The target, a putative pterin-4-alpha-carbinolamine dehydratase from Pseudomonadota: MMQKLNSTQVAEMLFTLPGWSHDAQRESISRTYVFADFMQAFAFMTQIAMAAEKHNHHPEWSNVYNRVSITWTTHDVNGLSGNDIAMAQLCDRACAAYAQASSST

The starting antibody Fv: VH: EVQLVQSGAEVKKPGASVKVSCKASGYTFTPYLMHWVRQAPGQGLEWIGYILPRNGYTTYRRKFQGRVTMTADTSTSTVYMELSSLRSEDTAVYYCARTADGTDAMGYWGQGTLVTVSS VL: DVQVTQSPSSLSASVGDRVTITCRSSQSLSYGGGNSDLSWYLHKPGKAPQLLIYEASKRASGVPDRFSGSGSGTDFTLTISSLQPEDFATYYCQQSKTTVKTFGQGTKVEIK

Backbone model:
């Protein structure tokens, strides 16, 4: 069950998501990730797409080569929900795996 | 015994800036949003924005974006609101207000600070 | 921004009267579960605003039971069951559903 986050919860949770930007007018959060190449970007997007379908919560996003821009919002509540935060956290965790692989020699 | 004590009245000329303070006591300062709300003479209440002192996160109403800056000093439990490029229509009583526990409602209010902008 | 509009803009009443003020939102303030992010405040000249009702119907601590709130979705009502001398003031509704908070224009309750 989705619930809208109140303003204090949003402000606190954004502290835990330092790479994400809050758009108060859209009631959304967004981040751009940069990967080593298209293959990593597409693999990341595939992983997120499967998680989004499993959680029935889908992003607004775009991809240009090695860059992926992702926006989360919850239209049913005209605001941010715990689902938006959870998916943002999942994106950051998924991205970290590729960052570590990218730095290997 | 939540208390919010604001700085005193200000008289400013158009084009100047004003910085109003709101000193908090009687509660743990950092985890509660502090709102700023104003009332111009003969007008209703108008929300300006808020800050979360714990992390400095701010949100402003669009009409104030670019003219307002809110800051928090956790060592003194004080929130500041600075409004720049003042105009006569900025003449108002400015209030700080803290959220009530567990809600978005503004449960605790400062006494208000009259800012008068006149030439 | 979500707009909230109060009715009436002013009213005259006597001590003991039942007073009803309405607030209408430009979009629904509920998000399931029966709660609506609407608050009511009392404001007297020279004093800070005072929270009366939050979440449409819950009285704030210390608020007398003659104040009650009702409504959901887009339509909300503040009722004062028996007006007292200290209740002559301006009343504001305020929505908190969105990040940007908005107040109604106010309803001035004056002594007849």

The site centred on a target helix running from Ser7 to Phe15. Beside it lay strand residues His22 and Glu27, with Ala24 and Gln25 in the loop between them, and a patch formed by Lys4, Val77 and Asn78. In the starting design, VH covered the helix, mainly through CDR-H2, while VL reached the neighbouring surfaces through CDR-L1 and CDR-L3. Residues are numbered sequentially along each chain, not by an antibody scheme. All structures, and all verdicts on whether binding rose, fell or held, were computed rather than measured.

The first mutant combined VH Tyr50 to Arg with VH Gly102 to Asn, and gave a large predicted loss of binding. In the parent, meaning the best design so far, Tyr50 of CDR-H2 rested against target Ser7, while Gly102 of CDR-H3 only grazed target Asn6. The mutant could not be placed reliably on the target, so neither replacement could be singled out.

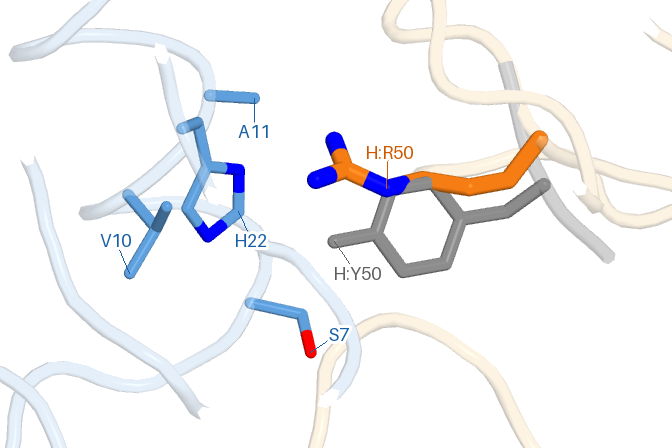
VH Tyr50 to Arg near target Ser7, Val10, Ala11 and His22, with the old side chain gray, the new one orange and target residues blue. These views use one predicted model apiece and draw its polar contacts as dashes; the text counts only contacts that most of the models share.

VH Leu52 to Arg, paired with VL Lys97 to Glu, was predicted to weaken binding severely. Leu52 had lain against Ala11 and Glu12 of the target helix, and Lys97 in CDR-L3 had contacted target Lys4, with a hydrogen bond from its own backbone. No dependable model of the complex emerged. A long, charged arginine may suit the surface around Ala11 poorly, though the VL charge reversal could also have mattered.

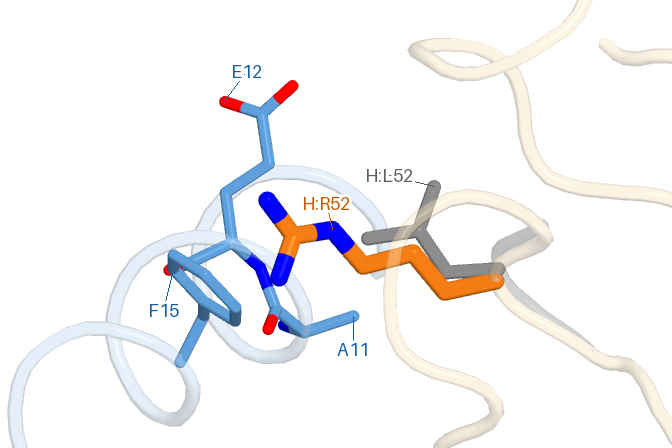
VH Leu52 to Arg, overlaid on the parent's pose, with target Ala11, Glu12 and Phe15.

A large predicted loss followed VH Leu33 to Val with VL Thr99 to Ile. Leu33 in CDR-H1 had touched target Ser7 and Thr8. Thr99 in CDR-L3 had sat against target His22 and Ala24 and hydrogen-bonded to Glu27 through both backbone and side chain. Valine has less reach than leucine, and isoleucine lacks the hydroxyl, so either could have been responsible, but the mutant's pose was too uncertain to tell.

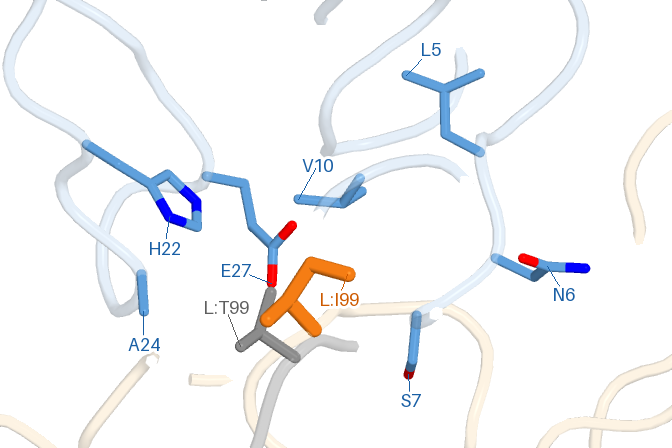
VL Thr99 to Ile among target residues including Ser7, His22, Ala24 and Glu27.

VL Val100 to Trp brought a predicted gain. The valine, in CDR-L3, had only brushed target Gln25 and Glu27, whereas the tryptophan lay against Ala24 and Gln25. Fuller contact with this target loop probably accounted for the improvement, and the mutant became the parent.

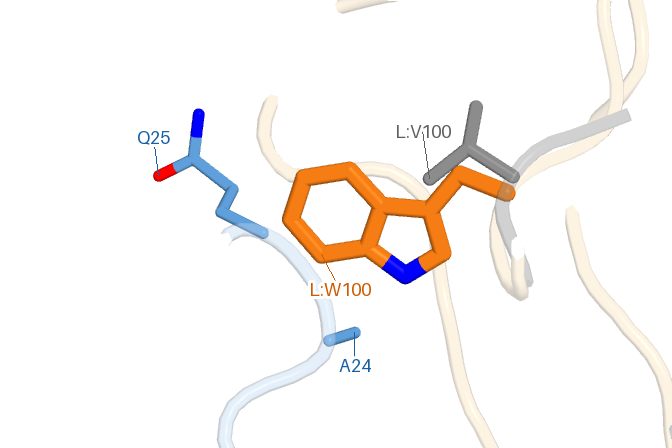
VL Val100 to Trp beside target Ala24 and Gln25.

Together, VH Arg54 to Ala and VH Tyr57 to Arg were predicted to weaken binding greatly. In the parent's CDR-H2, Arg54 formed a salt bridge with target Glu12, and Tyr57 covered target Ala11 and Leu14 while hydrogen-bonding to His22. The mutant had no trustworthy pose. It gave up both a charge partner and an aromatic ring suited to a nonpolar helix face, and their contributions could not be separated.

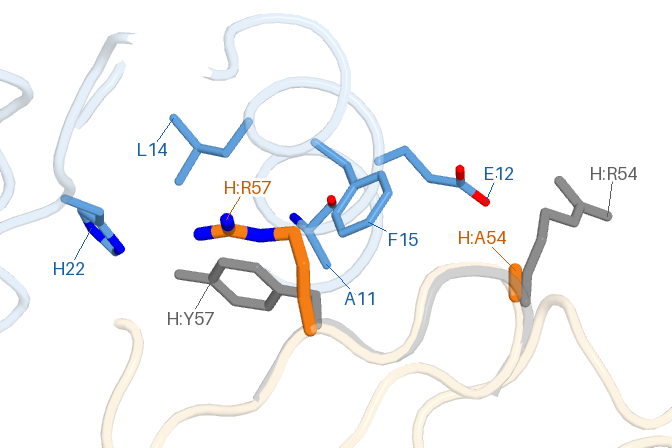
VH Tyr57 to Arg and Arg54 to Ala, overlaid on the parent's pose, with target Ala11, Glu12, Leu14, Phe15 and His22.

The next mutant, VL Thr99 to Ser with VL Trp100 back to Val, was predicted to strengthen binding. Serine kept the hydrogen bonds to target Glu27 and the contact with Ala24, but no longer touched His22. Both Ser99 and Val100 now formed main-chain hydrogen bonds with the backbone of target Ala24, and the valine reached Ala24 and Gln25 as the tryptophan had. VL Asp1 and Thr98 also engaged target Gln25, although VL Lys97 lost its packing against target Lys4. The smaller serine may have let CDR-L3 settle closer to the target loop, making a bulky neighbour unnecessary. This became the parent, differing from the start only by Ser99.

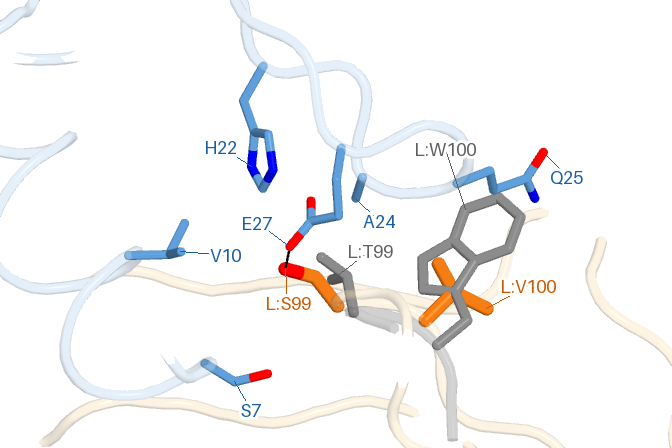
VL Thr99 to Ser and Trp100 to Val, with target His22, Ala24, Gln25 and Glu27.

With VL Thr98 to Phe, the result was a predicted loss. Threonine had contacted target Gln25 and Glu27, while the phenylalanine met Glu27 and Asn78. New contacts appeared at target Ser7, Lys4 and Val77, but the backbone bonds from VL Ser99 and Val100 to target Ala24 disappeared, as did a salt bridge between VL Asp37 and target Lys4. The ring seemed to draw CDR-L3 away from its seat on Ala24.

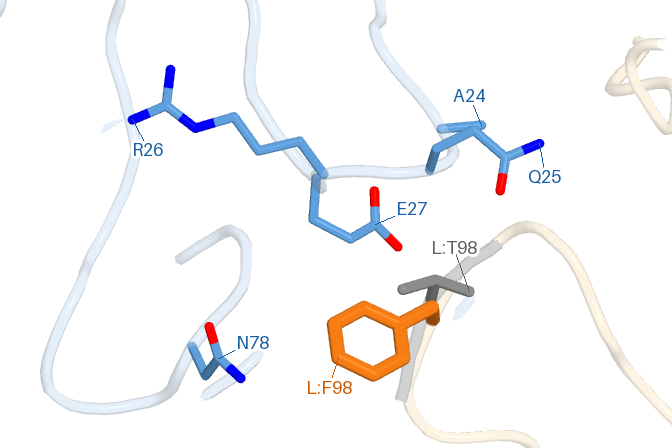
VL Thr98 to Phe near target Ala24, Gln25, Glu27 and Asn78.

VL Lys97 to Leu produced a predicted gain. Leucine retained the backbone hydrogen bond to target Lys4 and the contact with Asn78, and added packing against Lys4. The backbone of VL Ser28 gained a hydrogen bond to target Asn78, while the VL Asp37 salt bridge was lost. Leucine may have fitted well against the aliphatic stem of Lys4, since much of a lysine side chain is nonpolar. Leu97 was carried forward with Ser99 in the new parent.

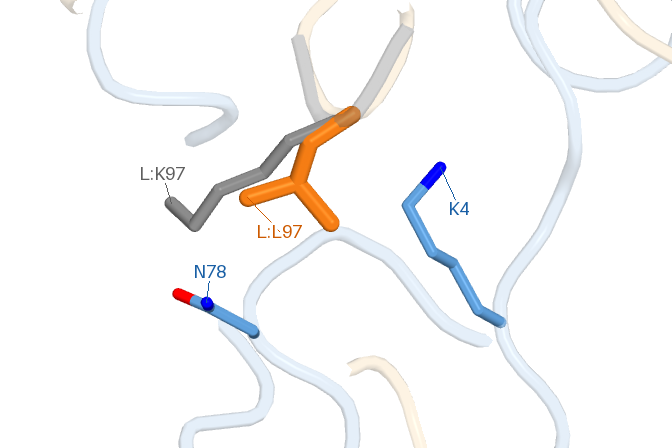
VL Lys97 to Leu beside target Lys4 and Asn78.

Combining VH Asn55 to Tyr with VL Leu97 to Met was predicted to weaken binding. Asn55 in CDR-H2 had hydrogen-bonded to the backbone of target Ala11 and touched Phe15. Tyrosine lay against Glu12 and Phe15 without that bond, and VH Tyr57 lost its own contact with Phe15. Methionine kept the leucine's contacts, while the VL Ser28 bond went and the VL Asp37 salt bridge returned. The missing bond to Ala11 was a plausible cause, though this pair did not isolate it.

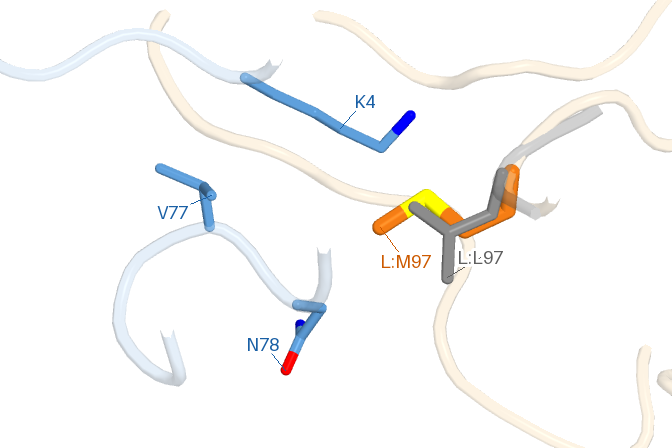
VL Leu97 to Met with target Lys4, Val77 and Asn78.

VH Asp104 to Thr and VL Ser30 to His together gave a large predicted loss. Asp104 in CDR-H3 had contacted target Asn6 and hydrogen-bonded to the backbone of Ser7, and the backbone of Ser30 in CDR-L1 had bonded to target Asn78. A carboxylate suits the exposed amides at the start of a helix, and threonine may have been a poor substitute. With paired replacements and no reliable pose, that remained conjecture.

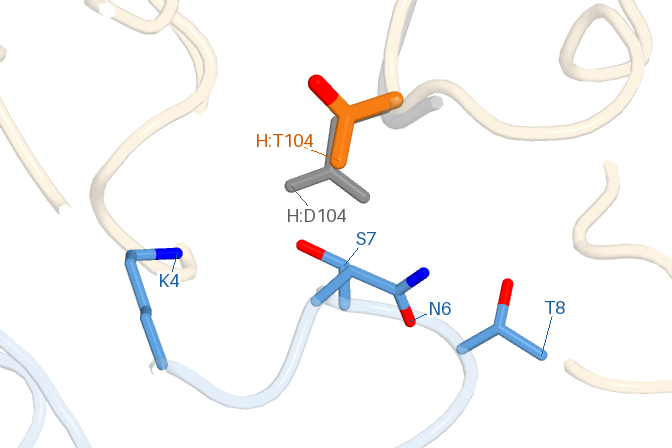
VH Asp104 to Thr, overlaid on the parent's pose, with target Lys4, Asn6, Ser7 and Thr8.

On its own, VL Ser99 to Thr was predicted to weaken binding. Threonine preserved the hydrogen bonds to target Ala24 and Glu27, but it also pressed against His22, which lost its hydrogen bond with VH Tyr57. The extra methyl group probably crowded the histidine, so that an added contact from VL came at the expense of one from VH.

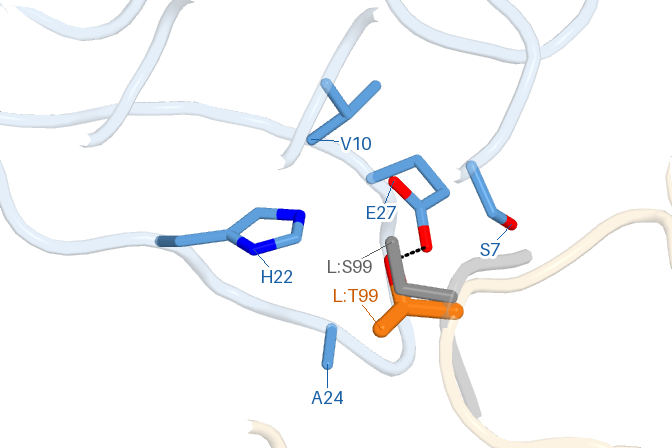
VL Ser99 to Thr near target Ser7, Val10, His22, Ala24 and Glu27.

A predicted loss came with VH Asn55 to Met. Methionine still touched target Phe15 but could not replace the amide's hydrogen bond to the Ala11 backbone. No other contacts changed, which suggested that this bond mattered. The earlier tyrosine at this position had lacked it too.

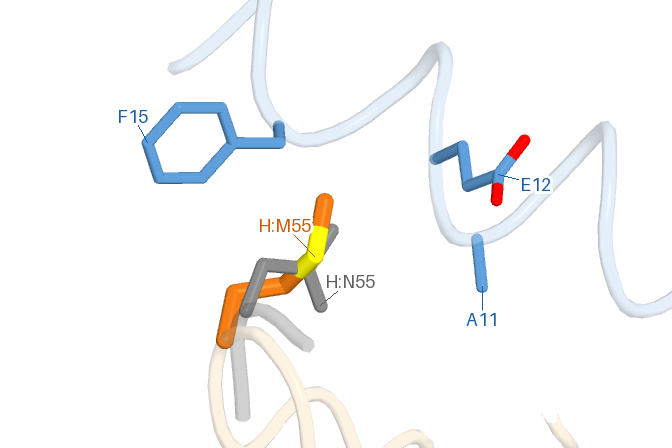
VH Asn55 to Met beside target Ala11, Glu12 and Phe15.

VL Tyr31 to Leu with VL Ser99 to Asn was predicted to weaken binding sharply. At position 31 in CDR-L1, leucine contacted target Lys4 as tyrosine had. Asparagine hydrogen-bonded to target Ser7 and Glu27 and touched His22 and Ala24, but neither it nor VL Val100 kept the backbone bond to Ala24. This was consistent with limited room at position 99, although losing the Tyr31 ring may have contributed.

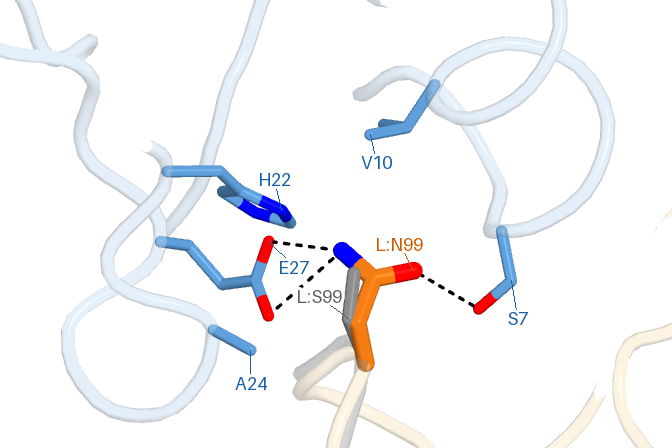
VL Ser99 to Asn among target Ser7, Val10, His22, Ala24 and Glu27.

Changing VL Leu97 to Tyr led to a predicted loss. Tyrosine kept the contacts with target Lys4 and Asn78 and added a hydrogen bond to the backbone of Val77. However, VL Ser28 and Ser30 both lost their backbone bonds to target Asn78, and VL Thr98 left target Gln25. Accommodating the rigid ring apparently cost the surrounding loops more than the new bond returned.

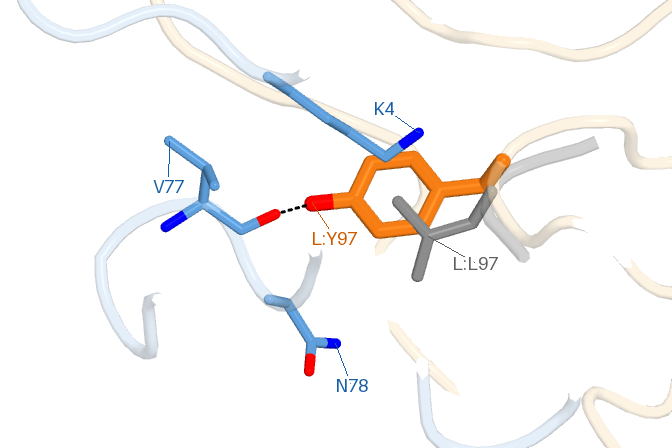
VL Leu97 to Tyr with target Lys4, Val77 and Asn78.

VL Leu97 to Arg left predicted binding about the same, and the parent was retained. Arginine gave up the leucine's contacts with target Lys4 and brought a like charge close to it, but stayed against Asn78 and hydrogen-bonded to its backbone. The VL Ser28 bond was lost, while VL Tyr31 reached target Val77 and VL Asp37 regained its salt bridge with Lys4. These changes may have cancelled out, so positive charge alone was unlikely to explain why lysine had fared worse here.

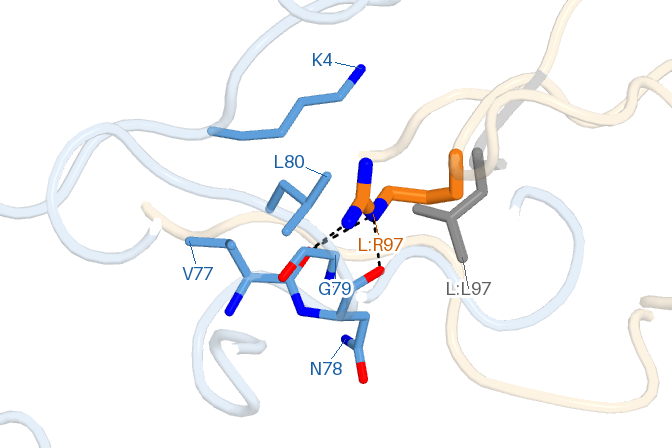
VL Leu97 to Arg near target Lys4, Val77, Asn78, Gly79 and Leu80.

The best design overall carried VL Lys97 to Leu and VL Thr99 to Ser: VH: EVQLVQSGAEVKKPGASVKVSCKASGYTFTPYLMHWVRQAPGQGLEWIGYILPRNGYTTYRRKFQGRVTMTADTSTSTVYMELSSLRSEDTAVYYCARTADGTDAMGYWGQGTLVTVSS VL: DVQVTQSPSSLSASVGDRVTITCRSSQSLSYGGGNSDLSWYLHKPGKAPQLLIYEASKRASGVPDRFSGSGSGTDFTLTISSLQPEDFATYYCQQSLTSVKTFGQGTKVEIK

It showed a large predicted gain over the start, and its interface was modelled with confidence.

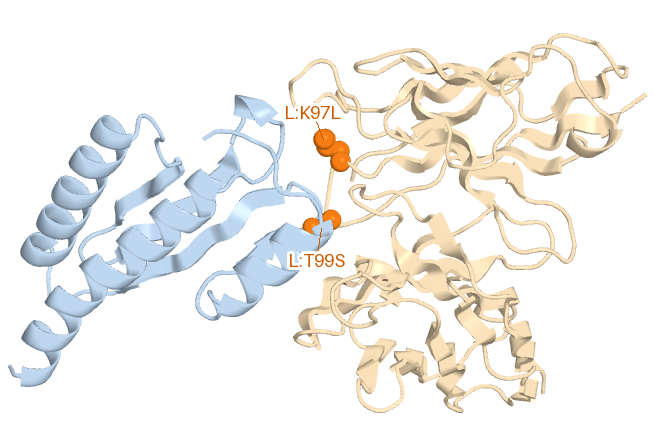
The whole final complex, with the target pale blue, the binder pale orange and the side chains that differ from the start as orange spheres.

Against this target, the predictions favored a VH that covered the helix with nonpolar and aromatic side chains (Leu33, Tyr50, Leu52 and Tyr57) and secured it with polar ones: Arg54 to target Glu12, Asn55 to the Ala11 backbone and Asp104 to the Ser7 backbone. Of these, only Asn55 was replaced alone, so support for the others rested on modelled contacts and paired replacements. Every mutant that put arginine at VH 50, 52 or 57 fared badly.

In VL, the predictions favored a CDR-L3 lying close against the target. Position 99 did best with serine, small enough to spare target His22 while bonding to Glu27. Alongside it, valine sufficed at 100, and threonine was preferred to phenylalanine at 98. Leucine suited position 97, against target Lys4 and Asn78, with arginine a comparable alternative. The replacements to avoid were aromatic rings at VL 97 or 98, larger side chains at VL 99, and those that removed the VH Asn55 amide. Extra contacts generally failed to pay when they displaced the backbone hydrogen bonds to target Ala24.